Editing a nanobody against a lactose-specific PTS IIa component

The target is the lactose-specific IIa component of a Coriobacteriales phosphotransferase system (PTS), or possibly one domain of it: MTAEDLEALQLTCFEIIGYVGAAKSSYVGSIAKAKEGDFEGAESLIREGDDNYNRGHSVHMKLLQADAAGDRDPVAPLILLHAEDQMASAETVKILATNLIAVYQELKELQKS

The binder starts as this 122-residue nanobody: EVQLVESGGGLVQPGGSLTLSCAASGFTISSYIMAWYRQAPGKKRELVAGIGTLGKTKYADSVKGRFTISRDNAKNSVYLQMNSLRAEDTAVYYCAALDLDEGSPEYGVFYWGQGTLVTVSS

A model of the two together, with the target as the first chain:
Amino acid sequence: MTAEDLEALQLTCFEIIGYVGAAKSSYVGSIAKAKEGDFEGAESLIREGDDNYNRGHSVHMKLLQADAAGDRDPVAPLILLHAEDQMASAETVKILATNLIAVYQELKELQKS
Amino acid sequence: EVQLVESGGGLVQPGGSLTLSCAASGFTISSYIMAWYRQAPGKKRELVAGIGTLGKTKYADSVKGRFTISRDNAKNSVYLQMNSLRAEDTAVYYCAALDLDEGSPEYGVFYWGQGTLVTVSS
């Protein structure tokens, strides 16, 4: 792999990390909205996070397709591992955020009794 | 403490030019990928331009040929030269950074600036 090819891969990883980092921020913000009782705002932030996650996933899918086709060197620099870690992190945060929103909804219902 | 401070935003007429600056403090940009993002009202934040540690650049299709990203490691700054501005370029522009020094305790950490507003209007 040339230094130019490595730098191109690093820029691609940067793009993935930026999009999924934005997704994670939206998912975390949704928990805060639910804590305030703003469940419409929480749901909106989940959708915003999904839009960003899907953009990052689309960029990552191009790398997976190139690997499957044999169209890139079989090299995984640490920043690619970081990009994949951030994707998994965003997915995990989404699962927790949606469950915490449900808990806050149930807490609000219990407070009515 | 890591900070990215954007400047140079403002009101400009269509067809005009503007230069954005991003000054970094708390770190040296030499081992960082640097980029500009933008977010128009009601739109998703999008990558505009990125520049690698060795100077390789990447641009959104919508700005190719009109915008130029550059870095000056000695001044710890990144620039976005915007030419032939259009109404659709109106947005808040954000500087972003990612540490690529594997020996750094901040390796892989992604930083955002606070943004600078660019308005393209006649």

The site lies on the target's helices, where hydrophobic Leu11, Phe14, Ile17, Leu78 and Ile79 are accompanied by polar Gln10 and His82 and acidic Glu4, Glu7 and Glu15. All structures and outcomes here are computed, and none comes from measurement. Numbering is sequential along each chain and follows no antibody scheme. Each round edits the incumbent, the best design so far.

Round 1. Does G108N+F110I, in CDR3, make the binder–target association less stable?

Result: Yes, it is predicted to be less stable, and the starting design stays. In the incumbent, the Gly108 backbone hydrogen-bonds to target His82, and Phe110 rests against target Phe14, Ile17 and Gly18. The variant cannot be placed reliably on the target. Losing either glycine's compactness or the aromatic ring could be responsible.

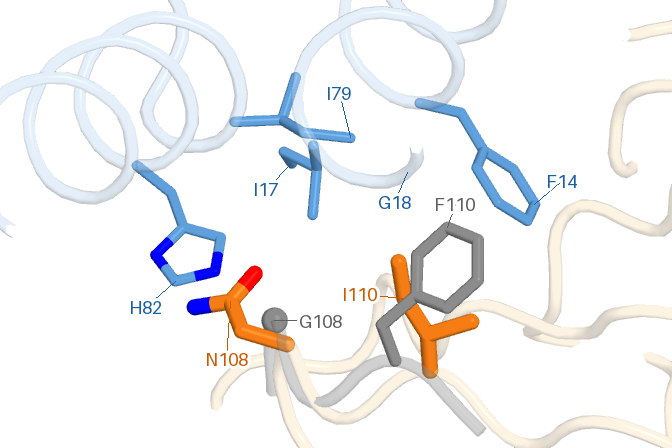
G108N+F110I is shown with old side chains in gray, new ones in orange, and target Phe14, Ile17, Gly18, Ile79 and His82 in blue. Only one of the repeated predictions is pictured each time, with dashes for its possible hydrogen bonds; only those that persist from model to model count as bonds in the text.

Round 2. Does I33W+G108L weaken or strengthen the binder's grip?

Result: It greatly weakens the predicted grip and is dropped. Ile33 in CDR1 lies against target Gln10, Leu11 and Phe14, while binder Gly108 bonds to target His82. The variant's position is uncertain. Both edits add bulk at the interface, so crowding is plausible, but neither can be blamed alone.

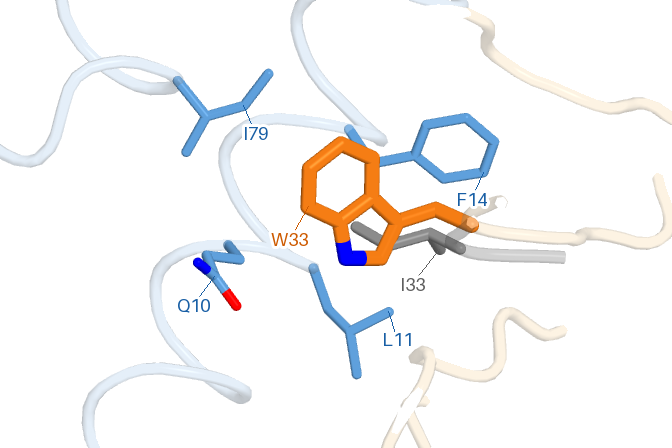
I33W is shown beside target Gln10, Leu11, Phe14 and Ile79.

Round 3. Does the L100F variant enhance binding?

Result: No, it sharply reduces predicted binding, so Leu100 stays. This CDR3 leucine touches target Gln10 and Ile79, and no dependable arrangement emerges with phenylalanine. Since both are hydrophobic, the trouble is probably the ring's size or shape.

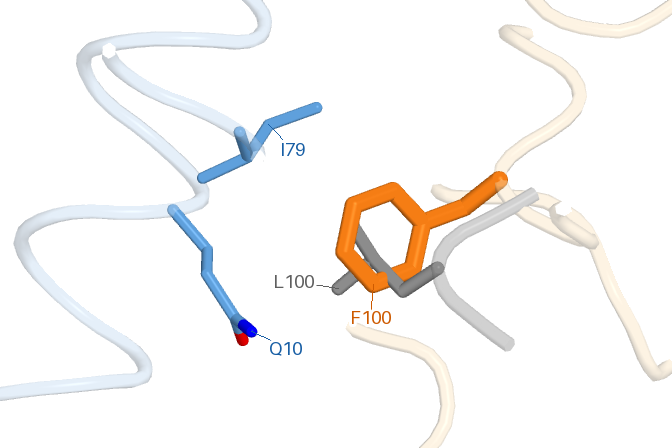
L100F is shown with target Gln10 and Ile79.

Round 4. True or false: relative to the incumbent, K56S would favor binding.

Result: False; it is predicted to disfavor binding and is discarded. Lys56 in CDR2 forms a salt bridge with target Glu4, makes a backbone hydrogen bond to Glu7, and lies along Glu7, Ala8 and Leu11. The variant's contacts are unresolved, but serine is uncharged and probably too short to cover that stretch of helix.

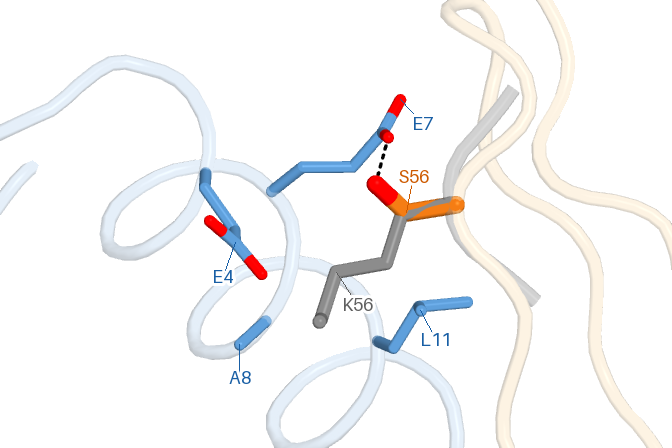
K56S appears alongside target Glu4, Glu7, Ala8 and Leu11.

Round 5. Is this binder improved by L54K+L98M?

Result: It appears so, by a large predicted margin, and the variant becomes the incumbent. In CDR3, Met98 keeps leucine's contacts with target Phe14 and Ile79 and also reaches Ile17, perhaps because its chain is longer and more flexible. In CDR2, Lys54 keeps the backbone hydrogen bond to target Glu7 but loses leucine's packing there. Binder Lys58 also gains contact with target Leu11. This round alone cannot divide the credit between the edits.

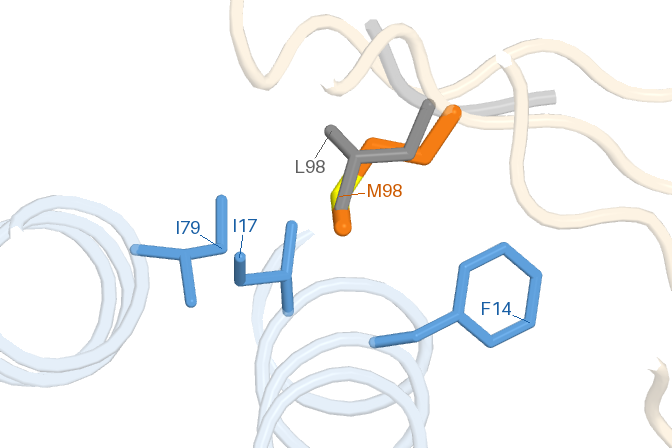
L98M is shown among target Phe14, Ile17 and Ile79.

Round 6. Does M98F make the association less stable?

Result: Yes, far less stable in the prediction, so Met98 stays. Phenylalanine touches the same target residues, Phe14, Ile17 and Ile79, and adds His82, but a backbone hydrogen bond from framework Arg45 to target Arg55 disappears. The rigid ring may shift the binder, costing more than the added contact is worth.

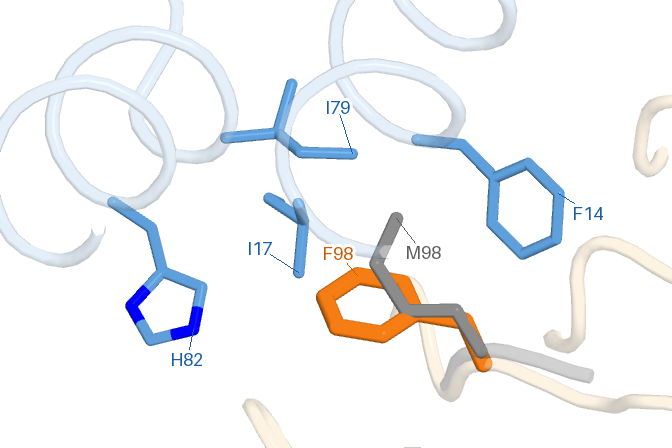
M98F is shown among target Phe14, Ile17, Ile79 and His82.

Round 7. Would K58L, in CDR2, weaken or strengthen the grip?

Result: It weakens the modelled grip and is not kept. Leucine preserves the contact with target Leu11 but cannot replace lysine's salt bridge to target Glu15, which suggests that the charge matters. The bond from binder Arg45 to target Arg55 is lost here too.

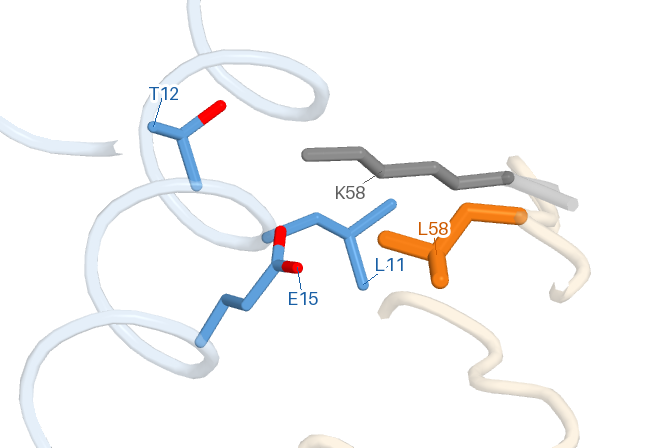
K58L appears beside target Leu11, Thr12 and Glu15.

Round 8. Does the I33N variant enhance binding?

Result: Yes, it enhances predicted binding and becomes the incumbent. Asn33 still touches target Phe14 and trades isoleucine's packing against Gln10 and Leu11 for a hydrogen bond to the Gln10 backbone. Elsewhere, binder Tyr37 loses contact with target Phe14, and binder Lys58 with target Leu11. A well-placed amide seems to outweigh these losses, even beside a hydrophobic patch.

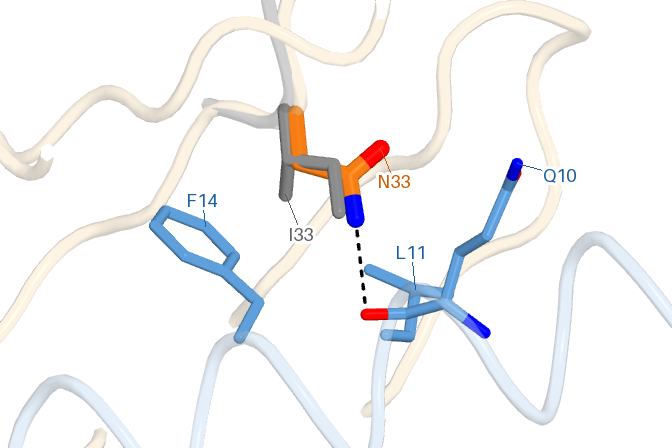
I33N is shown with target Gln10, Leu11 and Phe14.

Round 9. True or false: E106N would favor binding.

Result: False; predicted binding is essentially unaffected, and the incumbent stands. Neither glutamate nor asparagine at this CDR3 position makes lasting contact with the target, which probably explains why removing the charge matters so little.

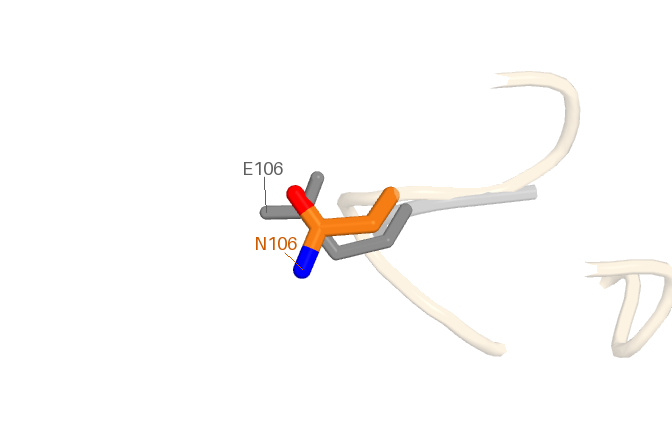
E106N is shown with no target residue near enough to draw.

Round 10. Is the binder improved by V109R?

Result: It appears not; the prediction hardly changes, and Val109 stays. Although its CDR3 neighbors both engage the target, neither valine nor arginine does so steadily. Being next to a contact in sequence does not put a side chain in the interface.

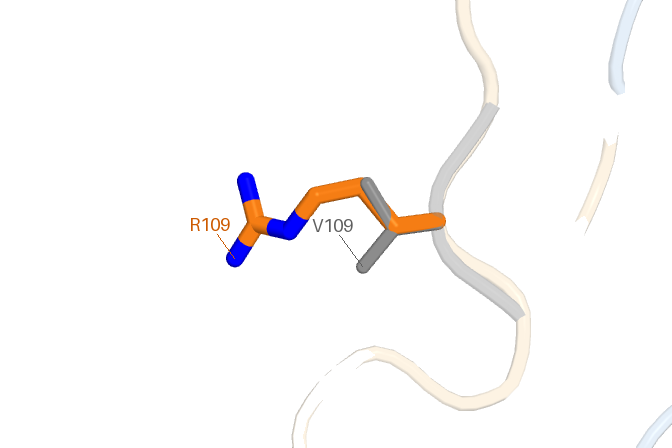
V109R appears without target residues, none being close enough to include.

Round 11. Does the reversion K54L make the association less stable?

Result: No, computed stability is about the same, and Lys54 is retained. Leucine keeps the backbone bond to target Glu7 and regains its packing there, while binder Lys56 loses its salt bridge to target Glu4. Undoing this edit changes so little that L98M is the likely source of the gain in round 5.

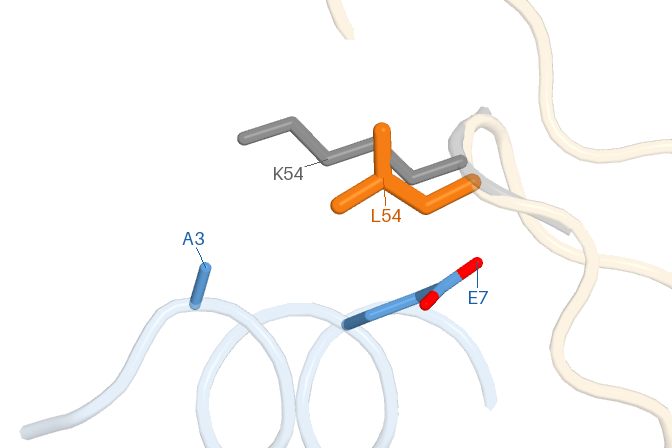
K54L is shown near target Ala3 and Glu7.

Round 12. Does K58R+A97V weaken or strengthen the grip?

Result: It severely weakens the predicted grip, and both edits are dropped. In the incumbent, Lys58 pairs with target Glu15, and Ala97 in CDR3 only grazes target Phe14. The variant has no trustworthy placement. Arginine preserves the charge, so extra bulk at either position may be at fault, but the contacts do not settle it.

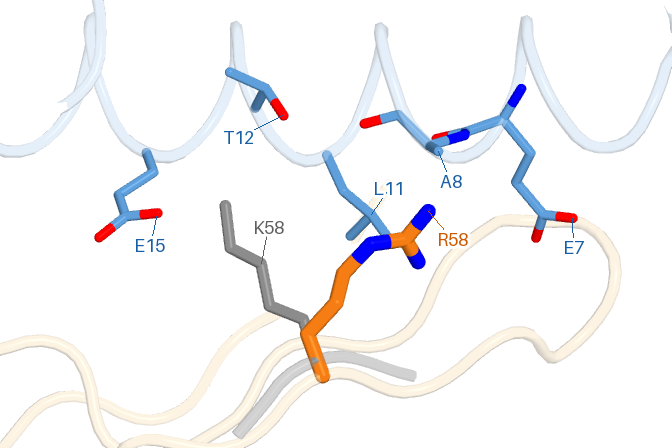
K58R, overlaid on the earlier design's pose, is shown with target Glu7, Ala8, Leu11, Thr12 and Glu15.

Round 13. Does the M34W variant enhance binding?

Result: No, predicted binding is practically unaltered, so Met34 stays. Either residue at this CDR1 position merely brushes target Phe14, so the larger ring apparently adds little to the interface. Binder Lys54 gains packing against target Glu7 without evident benefit.

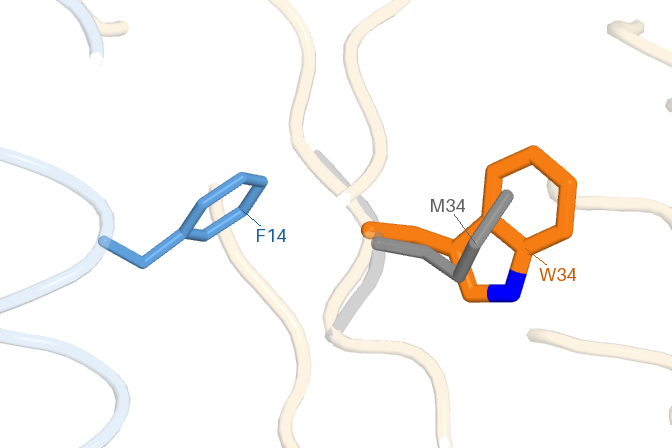
M34W is shown with target Phe14.

Round 14. True or false: N33L+A35W, in CDR1, would favor binding.

Result: False; it is expected to disfavor binding strongly, and the incumbent stands. Binder Asn33 and Ala35 both touch target Phe14, and the variant cannot be positioned with confidence. Leucine's side chain cannot hydrogen-bond to target Gln10, and tryptophan may not fit where alanine does. Either could explain the loss.

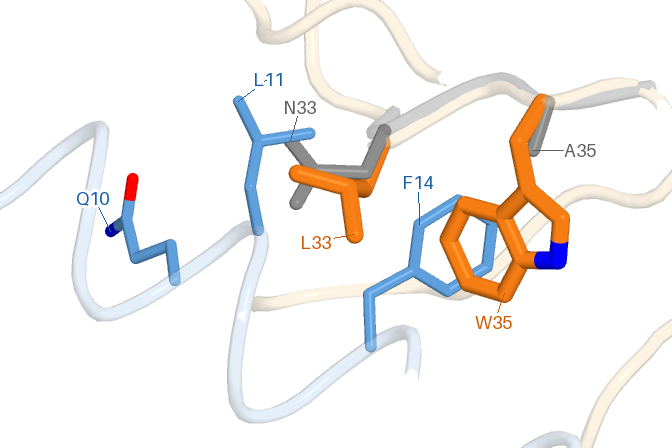
N33L+A35W, overlaid on the earlier design's pose, is shown with target Gln10, Leu11 and Phe14.

Round 15. Is the binder improved by F110Y?

Result: It appears not; predicted binding worsens, and Phe110 stays. Tyrosine keeps the contacts with target Phe14, Ile17 and Gly18 and adds a hydrogen bond to the Phe14 backbone, so contacts alone do not explain the decline. Stripping water from the hydroxyl may cost more than the bond returns.

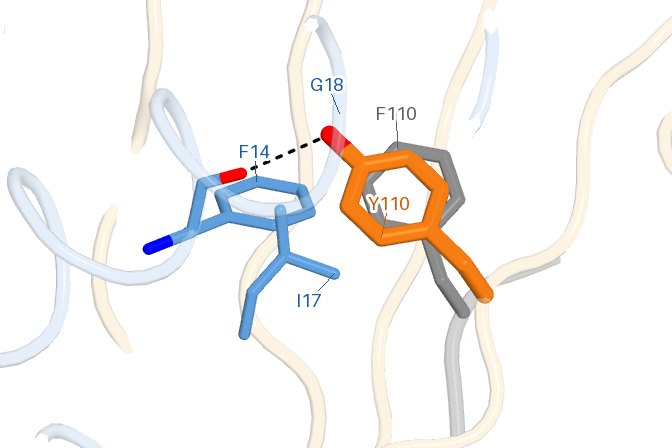
F110Y appears against target Phe14, Ile17 and Gly18.

Round 16. Does N33R make the association less stable?

Result: Yes, it is predicted to be much less stable, so Asn33 stays. Asparagine bonds to the backbone of target Gln10 and touches Phe14, whereas arginine yields no reliable complex. A long, charged side chain probably fits poorly where the smaller asparagine and isoleucine are accommodated.

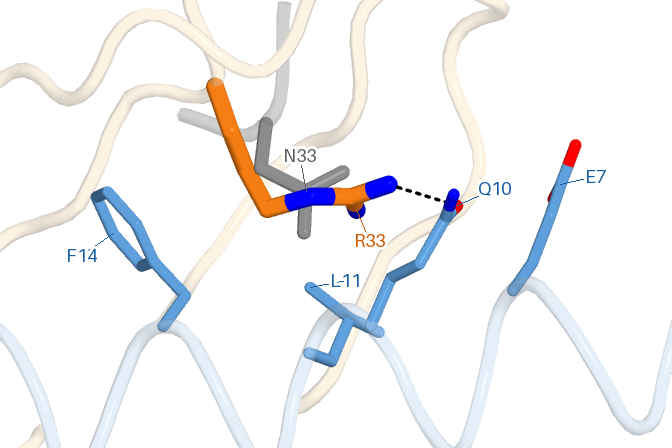
N33R is shown with target Glu7, Gln10, Leu11 and Phe14.

The best design overall carries I33N+L54K+L98M and is predicted to bind far better than the starting nanobody, with moderate confidence in its modelled interface.

Its sequence is: EVQLVESGGGLVQPGGSLTLSCAASGFTISSYNMAWYRQAPGKKRELVAGIGTKGKTKYADSVKGRFTISRDNAKNSVYLQMNSLRAEDTAVYYCAAMDLDEGSPEYGVFYWGQGTLVTVSS

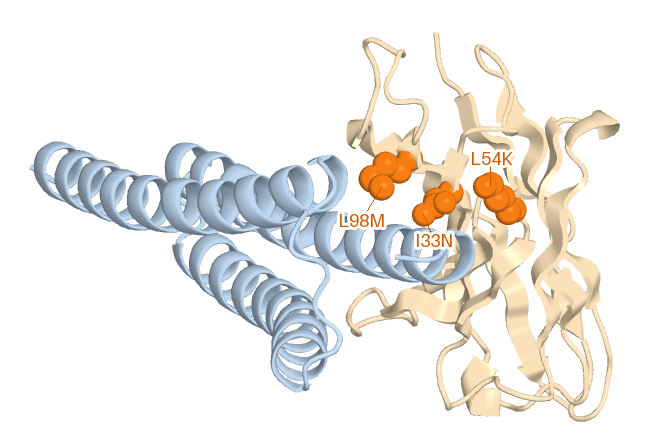
The final complex is shown with the target in pale blue, the binder in pale orange, and the side chains changed by I33N+L54K+L98M as orange spheres.

The predictions favor a binder that covers target Phe14, Ile17 and Ile79 with hydrophobic side chains of particular shapes: flexible methionine at binder position 98, leucine at 100 and phenylalanine at 110, supported by Tyr107 against target Leu78 and Ile79. Around that patch they favor a short hydrogen-bonding residue, asparagine, at binder position 33, a long lysine at 56 and a lysine at 58 to pair with target Glu15. Backbone hydrogen bonds link binder residues 53 to 56 with target Glu7, and binder Gly108 with target His82.

Binder positions 34, 54, 106 and 109 tolerate the replacements tried. The predictions argue against phenylalanine at 98 or 100, tyrosine at 110, arginine at 33, serine at 56 and leucine at 58. Enlarging binder Ala35, Ala97 or Gly108 also looks risky, although that evidence comes only from paired edits.